# Substitutions in a minibinder against a putative nucleic acid-binding protein

The target is a putative nucleic acid-binding protein from Armatimonas rosea, or possibly one domain of it.

Target sequence: MAQRIMANTESIFLSTVVVREILRGAMASISEAEGNASRGKASLVQRYALLELVLARIQLFQILCYSDAAESLYQSWPKSLQRMGPNDCRIAASAVVTGITVVTRNTGDFSRIAEHEARLVFEDWASQPAAQ

Starting binder sequence: NPARKSAFPSPADALIAWSAEDPKSGEKSPALLERLRRKAPSSDPEAKVLLRFFEFLEYLQELINRLDEGGDEEEAEEIFERLQEISRKMDEQ

Backbone model:
């Protein structure tokens, strides 16, 4: 009897904004293969295998659906902030309205959002070593 | 069993942020991987899965970029094989 370690992902949420970004890449790869028969690249079968792999990785996490509250908060922010990073702003808005911490490997956009939105809490998962 | 899916996130929960439009990795993959390992000690299974998923997203973005550029077939296949390896390691966590 196989047992999965579900507790390892109980606290990790994946926004449907991020899910959309991930799926867009995999689906565009399939569309490229269908539209470009002259290239000798990865076969269509392999690109469908990529989509399957992506789906399997997404399913490890709990899903946080983008909400009306998050969209309302996002739309309340200055347009210049939104244009800087629309998806990061929507992720930040989702985190703020649910009281959850953003974990990211790139803090640039989230630092700028936090200057405007003091309730945003985020952690950099790609920065400093614990000791020198 | 309500333990399968939480209806409401709590303050201890983490929301993954990632964007395909973020070209911010000026770091080479080995240096990035070493930094991630320091952040999540081997005794924290949840942190390991999270770090593996960030690694997976890096290689996914690289593969998509290579496919869009029409680049080297062998290189794209190597990246796909790395994605499969990372995925398998996430299942082991």
């Amino acid at each position: 009897m196989a047992q999965r370690i579900m507790a390892n992902t109980e606290s990790i949420f994946l926004s449907t904004v991020v899910v959309r970004e991930i799926l867009r890449g995999a689906m565009a790869s399939i569309s490229e293969a269908e539209g470009n028969a002259s290239r000798g690249k990865a076969s269509l079968v392999q690109r469908y295998a990529l989509l399957e792999l992506v789906l399997a990785r997404i399913q490890l996490f709990q899903i946080l659906c983008y909400s009306d509250a998050a969209e309302s908060l996002y739309q309340s922010w200055p347009k210049s902030l939104q244009r800087m990073g629309p998806n990061d702003c929507r992720i930040a808005a989702s985190a703020v309205v649910t009281g959850i911490t953003v974990v990211t490997r790139n803090t640039g956009d989230f630092s700028r959002i936090a200057e405007h939105e003091a309730r945003l809490v985020f952690e950099d998962w790609a920065s400093q070593p614990a000791a020198q | 069993n309500p333990a399968r899916k939480s209806a409401f996130p709590s303050p201890a929960d983490a929301l993954i942020a990632w964007s395909a439009e973020d070209p911010k990795s000026g770091e080479k993959s080995p240096a990035l991987l070493e930094r991630l390992r320091r952040k999540a000690p081997s005794s924290d299974p949840e942190a390991k899965v999270l770090l593996r998923f960030f690694e997976f997203l890096e290689y996914l973005q690289e593969l998509i970029n290579r496919l869009d550029e029409g680049g080297d077939e062998e290189e794209a296949e190597e990246i796909f094989e790395r994605l499969q390896e990372i995925s398998r390691k996430m299942d082991e966590q």

All structures and changes in binding described here are computed rather than measured, and reflect how a structure prediction model rates each variant's interface.

## Leu51 to Met

Replacing Leu51, in the binder's third helix, with Met leaves predicted binding essentially unchanged. Both side chains rest against the target's Trp125, so a flexible hydrophobic residue of similar size seems able to do the same job. A few contacts fade elsewhere without evident cost, and the starting design remains the current lead.

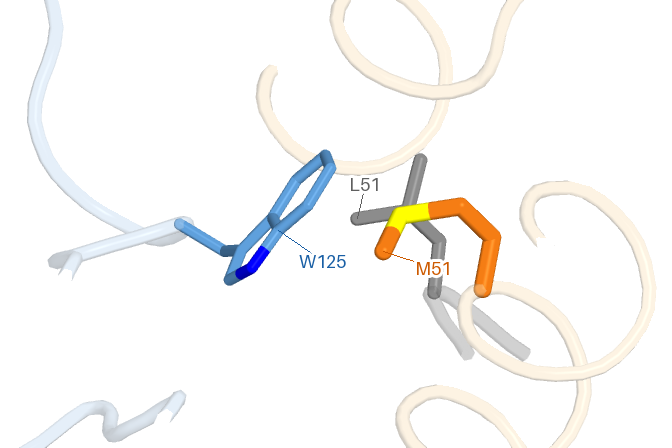
Leu51 to Met beside the target's Trp125, with the old side chain in gray, the new one in orange and target residues in blue. Each close-up shows one of several predicted models, with close polar atoms joined by dashes; the text goes by what most predictions agree on, which may be fewer bonds.

## Lys39 to Leu

The variant with Leu in place of Lys39, in the binder's second helix, ranks level with the current lead. Lys lies against the target's Trp125, whereas Leu meets the neighbouring Ala126. Exchanging one nonpolar contact for another appears to bring no net gain, and Lys stays.

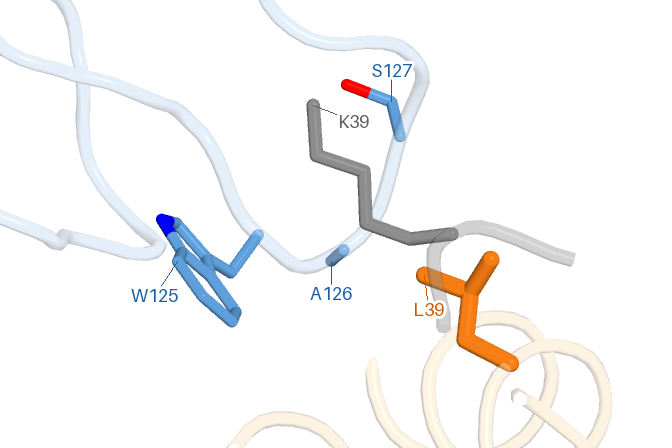
Lys39 to Leu near the target's Trp125, Ala126 and Ser127, with the old binder laid onto the new pose.

## Ala20 to Pro

Changing Ala20 to Pro is predicted to strengthen binding. The residue sits in a binder loop and only grazes the target's Glu21, both before and after. Elsewhere, the binder's Pro45 gains contact with the target's Asn8, while its Phe54 and Glu58 ease away from the target's Thr104 and Arg105. These shifts do not clearly explain the gain. Proline restricts the backbone, so it may steady the loop that follows the binder's interface strand. This variant becomes the current lead.

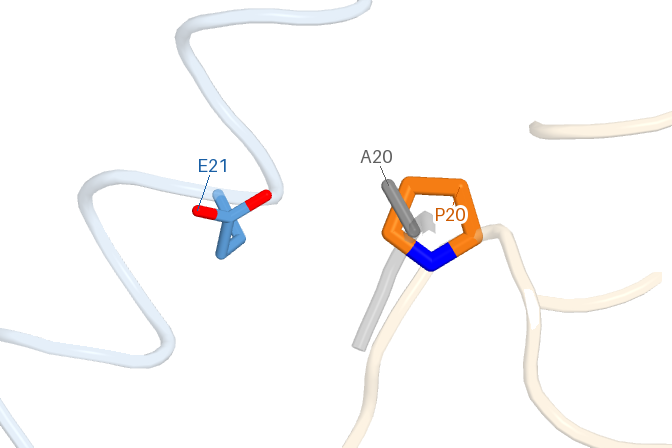
Ala20 to Pro beside the target's Glu21.

## Pro9 to Arg

Substituting Arg for the binder's loop residue Pro9 makes no appreciable difference to the prediction. Pro lies against the target's Phe13, Thr98 and Ile100, while Arg leaves that patch and only brushes the target's Glu123. The binder's Glu46 also loses a hydrogen bond to the backbone of the target's Ser11. These contacts seem dispensable, but nothing is gained and Pro is kept.

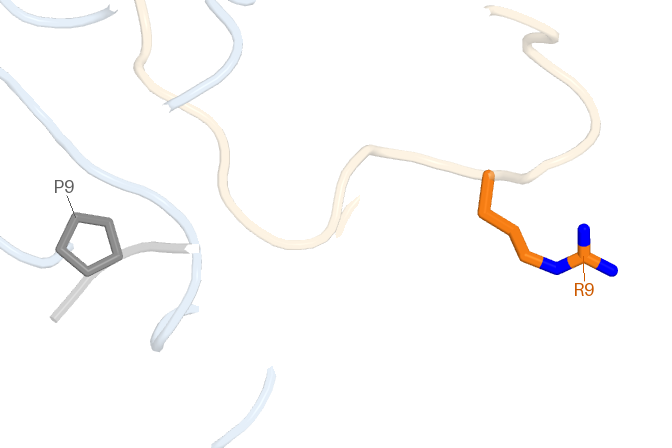
Pro9 to Arg, with the old binder laid onto the new pose and no target residue close enough to be drawn.

## Glu77 to Leu

With Glu77 changed to Leu in its fourth helix, the binder is expected to bind about as well as before. Either side chain makes only glancing contact with the target's Gln46, which probably leaves a hydrophobic replacement little surface to bury. The current lead stands.

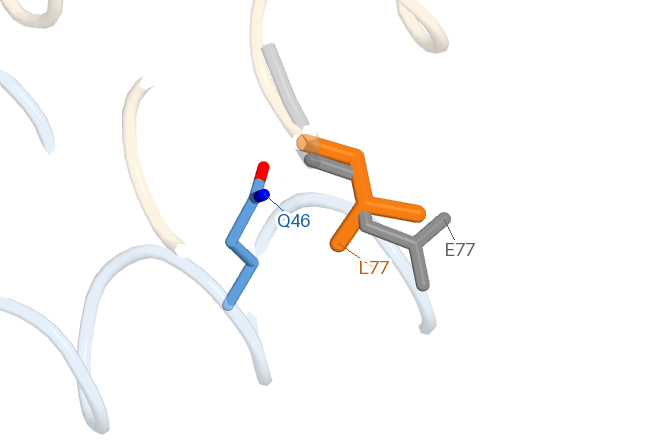
Glu77 to Leu near the target's Gln46.

## Arg35 to Gln

Arg35 to Gln, in the binder's second helix, comes out neither ahead nor behind in the prediction. Arg skims the target's Ala126, whereas Gln forms a hydrogen bond with the target's Gln128, and a few small contacts appear elsewhere. A hydrogen bond near the end of the target chain may be worth little because water can satisfy the same groups. Arg is retained.

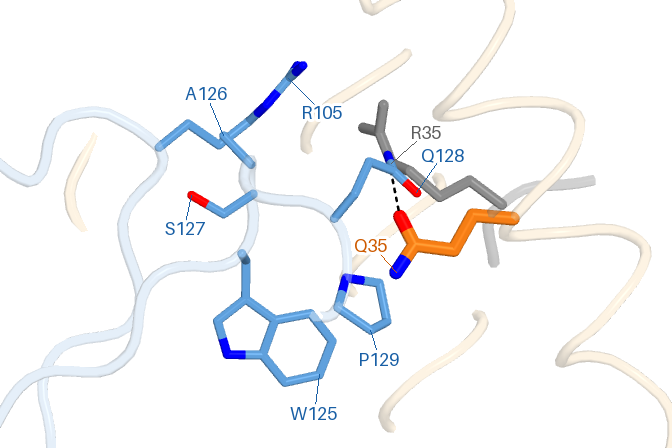
Arg35 to Gln beside the target's Arg105 and the stretch from Trp125 to Pro129.

## Ser87 to Ala

Trimming Ser87 to Ala in the binder's fourth helix has no clear effect on predicted binding. Ser touches the target's Leu53 and Arg57 and hydrogen-bonds to Arg57 through both its side chain and its backbone. Ala gives up the side-chain bond and the Leu53 contact but preserves the rest. The hydroxyl therefore appears unnecessary, although the current lead keeps it.

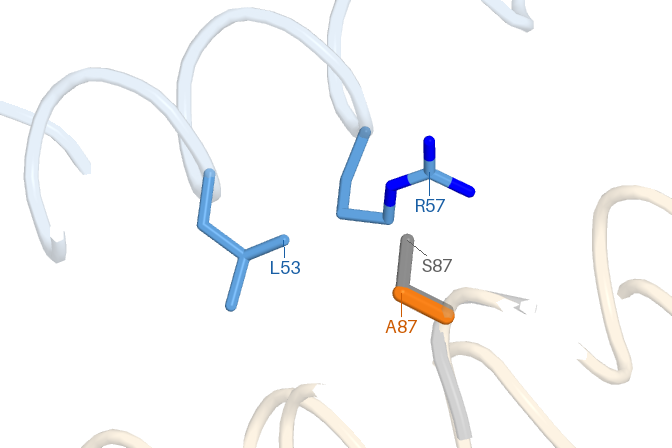
Ser87 to Ala against the target's Leu53 and Arg57.

## Asp13 to Arg

Reversing the charge at Asp13 with Arg gives a variant that ranks alongside the current lead. Asp, in the loop just before the binder's strand, contacts the target's Ser11, Phe13 and Ile100. Arg retains Ile100 and hydrogen-bonds to the backbone of the target's Thr98, while the binder's Pro9 loses its hold on the target's Phe13 and Ile100. Gains and losses may cancel, and the substitution is not adopted.

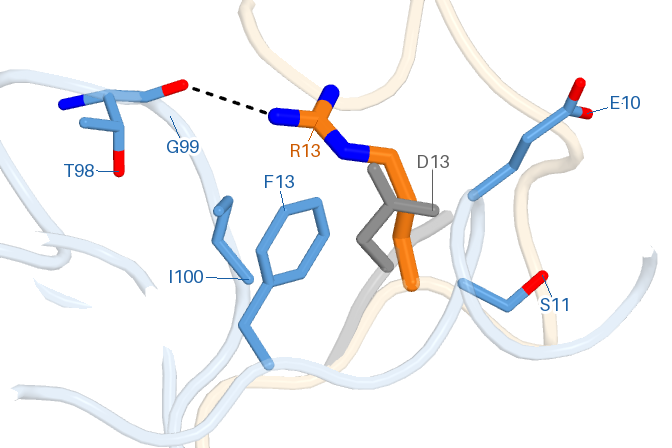
Asp13 to Arg among the target's Ser11, Phe13, Thr98 and Ile100.

## Phe54 to Asn

When Phe54 in the binder's third helix becomes Asn, the design is predicted to bind far more weakly. The phenyl ring lies against the target's Val103, Arg105 and Trp125, whereas Asn makes no lasting contact with the target. A short polar amide probably leaves this largely nonpolar site unfilled, and it is also less suited to a helix. The binder's Gln93 additionally loses its backbone hydrogen bond to the target's Asn8. Phe stays.

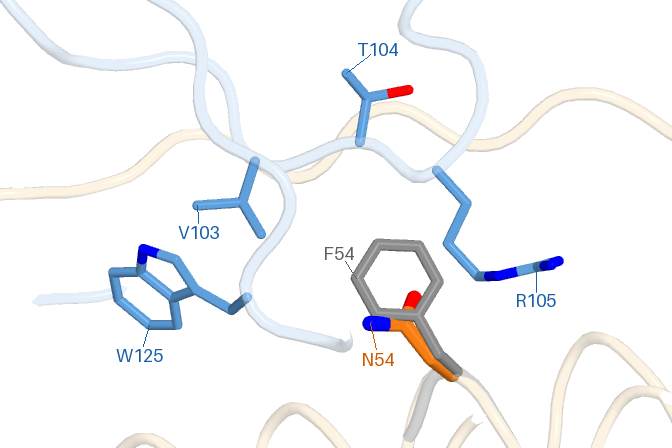
Phe54 to Asn facing the target's Val103, Thr104, Arg105 and Trp125.

## Val49 to Asn

Val49 to Asn, earlier in the same binder helix, falls far behind in the prediction. Val sits against the target's Thr9 and Phe61, but Asn loses Phe61 and scarcely reaches Thr9. The binder's Pro45 and Gln93 both let go of the target's Asn8 as well. Since Val and Asn are similar in size, the likely cause is polarity where the target's aromatic ring needs a hydrophobic partner. The current lead is unchanged.

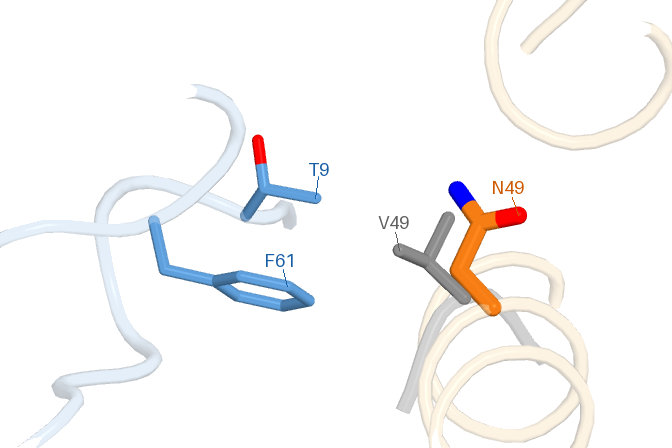
Val49 to Asn beside the target's Thr9 and Phe61.

## Leu67 to Trp

Enlarging Leu67 to Trp, toward the far end of the binder's third helix, yields what is expected to be a stronger binder. Leu contacts the target's Arg47, while Trp extends across the target's Ala42, Gln46, Arg47 and Leu50. The broad indole ring plausibly covers helical surface that Leu leaves exposed, including the nonpolar stems of Gln and Arg. The binder's Asp22 and Phe54 also pick up contacts with the target's Asn106 and Thr104, respectively. Trp67 joins Pro20 in the current lead.

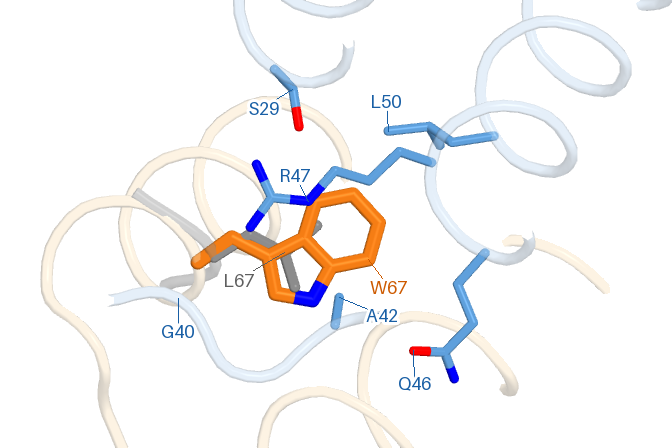
Leu67 to Trp among the target's Ser29, Ala42, Gln46, Arg47 and Leu50.

## Asp13 to Asn

Neutralising the binder's Asp13 to Asn neither strengthens nor weakens predicted binding. Asn preserves the contacts with the target's Ser11, Phe13 and Ile100, and the model shows a main-chain hydrogen bond to the target's Thr101. With negative, neutral and positive residues all faring alike, charge seems unimportant at this position. Asp remains.

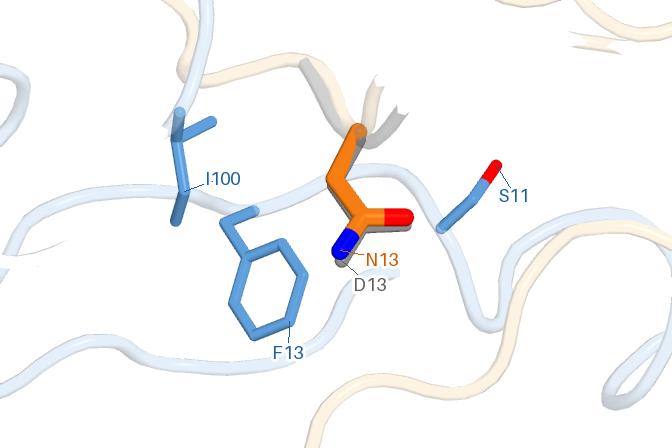
Asp13 to Asn beside the target's Ser11, Phe13 and Ile100.

## Leu36 to Ile

The prediction is much the same after Leu36, in the binder's second helix, is exchanged for Ile. Both isomers contact the target's Ala126, suggesting that the position of the branch matters little here. The binder's Lys39 slips off the target's Pro129 without apparent penalty, and the current lead keeps Leu.

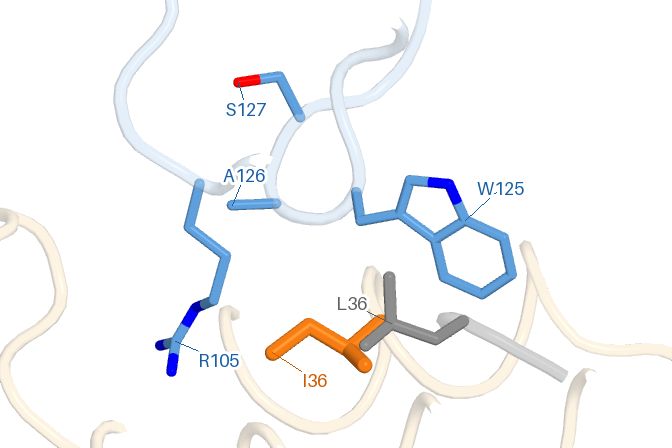
Leu36 to Ile near the target's Arg105, Trp125, Ala126 and Ser127.

## Ser87 to Tyr

Placing Tyr at the binder's Ser87 is predicted to weaken binding. Tyr touches the target's Leu53, Ala56 and Arg57, but the hydrogen bonds to Arg57 disappear, as does the salt bridge between that arginine and the binder's Asp91. Because Ala is tolerated, the missing Ser hydroxyl is unlikely to be the cause. More probably, the bulky ring disturbs Arg57 and the polar contacts around it. The substitution is dropped.

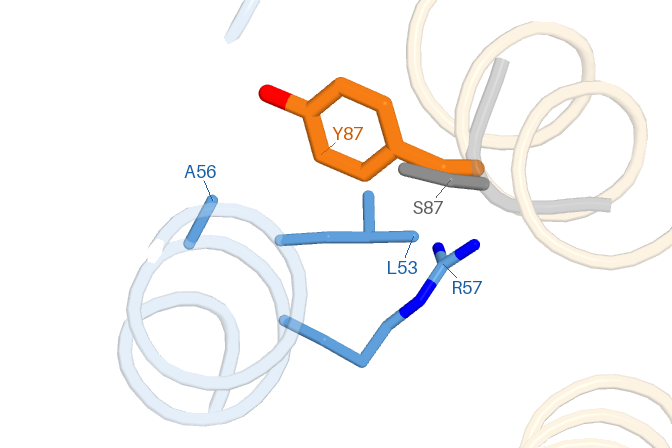
Ser87 to Tyr against the target's Leu53, Ala56 and Arg57.

## Glu46 to Lys

A change from Glu46 to Lys, near the start of the binder's third helix, ranks on a par with the current lead. Both residues hydrogen-bond to the target's Ser11, and the accompanying contact moves from the target's Asn8 to its Ile12. A serine hydroxyl can donate or accept a hydrogen bond, which may be why either charge serves. Glu is kept.

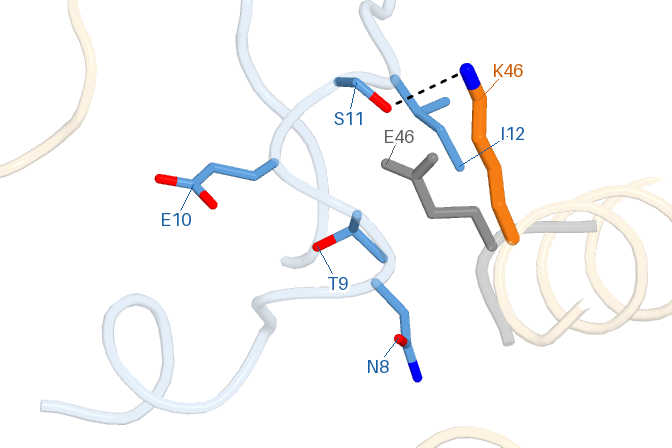
Glu46 to Lys beside the target's loop from Asn8 to Ser11 and the adjoining Ile12.

## Leu32 to Tyr

With Tyr replacing Leu32 in the binder's second helix, the variant comes out ahead in the prediction. Leu only just reaches the target's Arg105 and Ala126, whereas Tyr settles against Arg105, a favorable kind of partner for an aromatic ring. The binder's Pro23 and the backbone of its Glu27 now engage that arginine too, and its Asp22 is no longer close to the like charge of the target's Asp88. The binder's Ala14 and Ile16 lose contact with the target's Val103, with Ala14 meeting Trp125 instead. The gain may thus come from the local rearrangement as well as from the ring. Tyr32 is carried forward with Pro20 and Trp67.

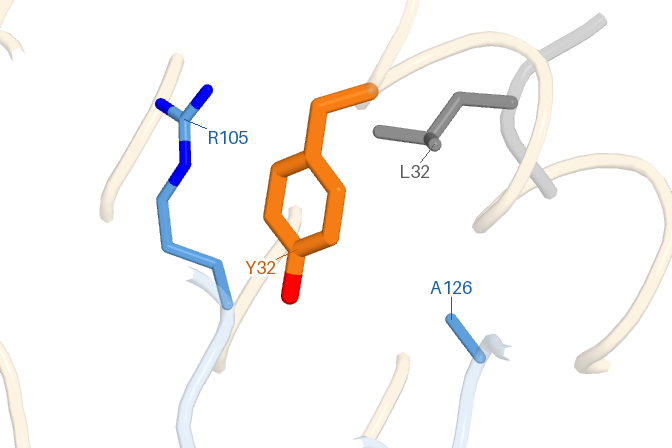
Leu32 to Tyr near the target's Arg105 and Ala126, with the old binder laid onto the new pose.

## Leu51 to Phe

Converting the binder's Leu51 to Phe gives a design expected to be a weaker binder. Leu lies against the target's Trp125 and Ala126, but Phe holds neither. The binder's Ala14 also loses the target's Trp125, and its Asp22 returns to the vicinity of the target's Asp88. Given that Met is tolerated in the starting design, the site seems to accept an aliphatic or flexible chain more readily than a rigid ring. Leu stays.

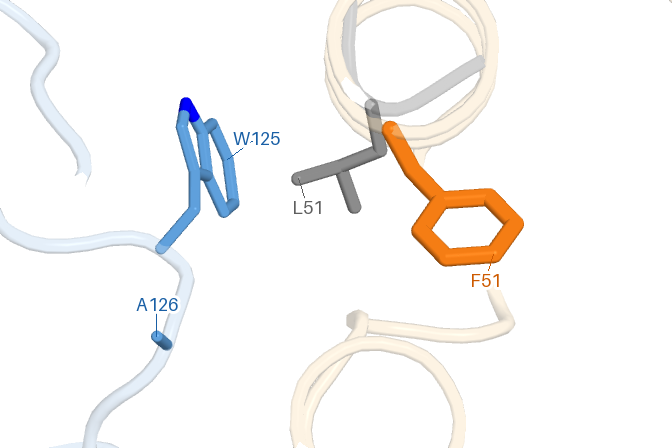
Leu51 to Phe near the target's Trp125 and Ala126.

## Lys5 to Arg

Lys5 to Arg, in the binder's first helix, ranks worse than the current lead. Lys has no persistent contact with the target, and Arg merely grazes the target's Gln62. The binder's Arg4 gains contact with the target's Met6, while its Ala14 loses the target's Trp125 and its Glu27 loses the backbone hydrogen bond to the target's Arg105. Those losses may contribute, but the contacts do not show how so conservative a substitution causes them. Lys is retained.

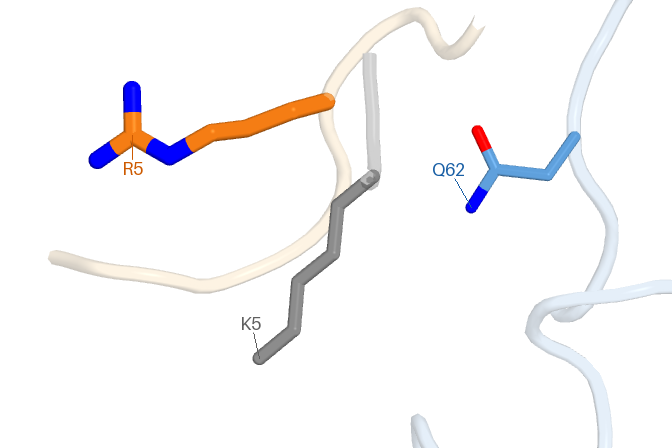
Lys5 to Arg near the target's Gln62, with the old binder laid onto the new pose.

## The final design

The best design combines Ala20 to Pro, Leu67 to Trp and Leu32 to Tyr. It ranks far better than the starting binder, and its interface is predicted with confidence.

Final binder sequence: NPARKSAFPSPADALIAWSPEDPKSGEKSPAYLERLRRKAPSSDPEAKVLLRFFEFLEYLQELINRWDEGGDEEEAEEIFERLQEISRKMDEQ

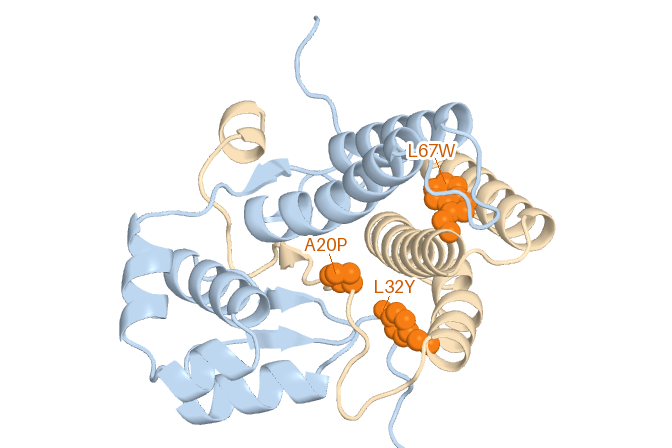
The whole final complex, with the target in pale blue, the binder in pale orange and the side chains that differ from the start as orange spheres.

## What the target wants from a binder

The predictions favor a binder that pairs a short strand with the target and lays a hydrophobic helix alongside it. The binder's Ala14 to Ala17 form main-chain hydrogen bonds with the target's Ser11, Phe13, Thr101 and Val103, and its Leu15 nestles among the target's Leu64, Ile91, Ala95 and Ile100. The binder's Leu50, Phe53, Phe56, Leu57 and Leu60 continue the nonpolar surface. None of these residues is varied, so their importance is inferred from the modelled structure alone.

Among the binder positions tested, the predictions depend most on hydrophobic residues at 49, against the target's Phe61, and at 54, against its Val103. They favor Trp at 67, covering the target's Gln46, Arg47 and Leu50, along with Tyr at 32 beside the target's Arg105 and Pro in the loop at 20. Position 51 suits Leu or Met next to the target's Trp125, and position 87 suits a small residue that leaves the target's Arg57 free to pair with the binder's Asp91.

The substitutions tried at binder positions 9, 13, 35, 36, 39, 46 and 77 make little predicted difference, even where they reverse a charge or add a hydrogen bond. The predictions argue against Asn at 49 or 54, against the aromatic replacements at 51 and 87 and, for less clear reasons, against Arg at 5.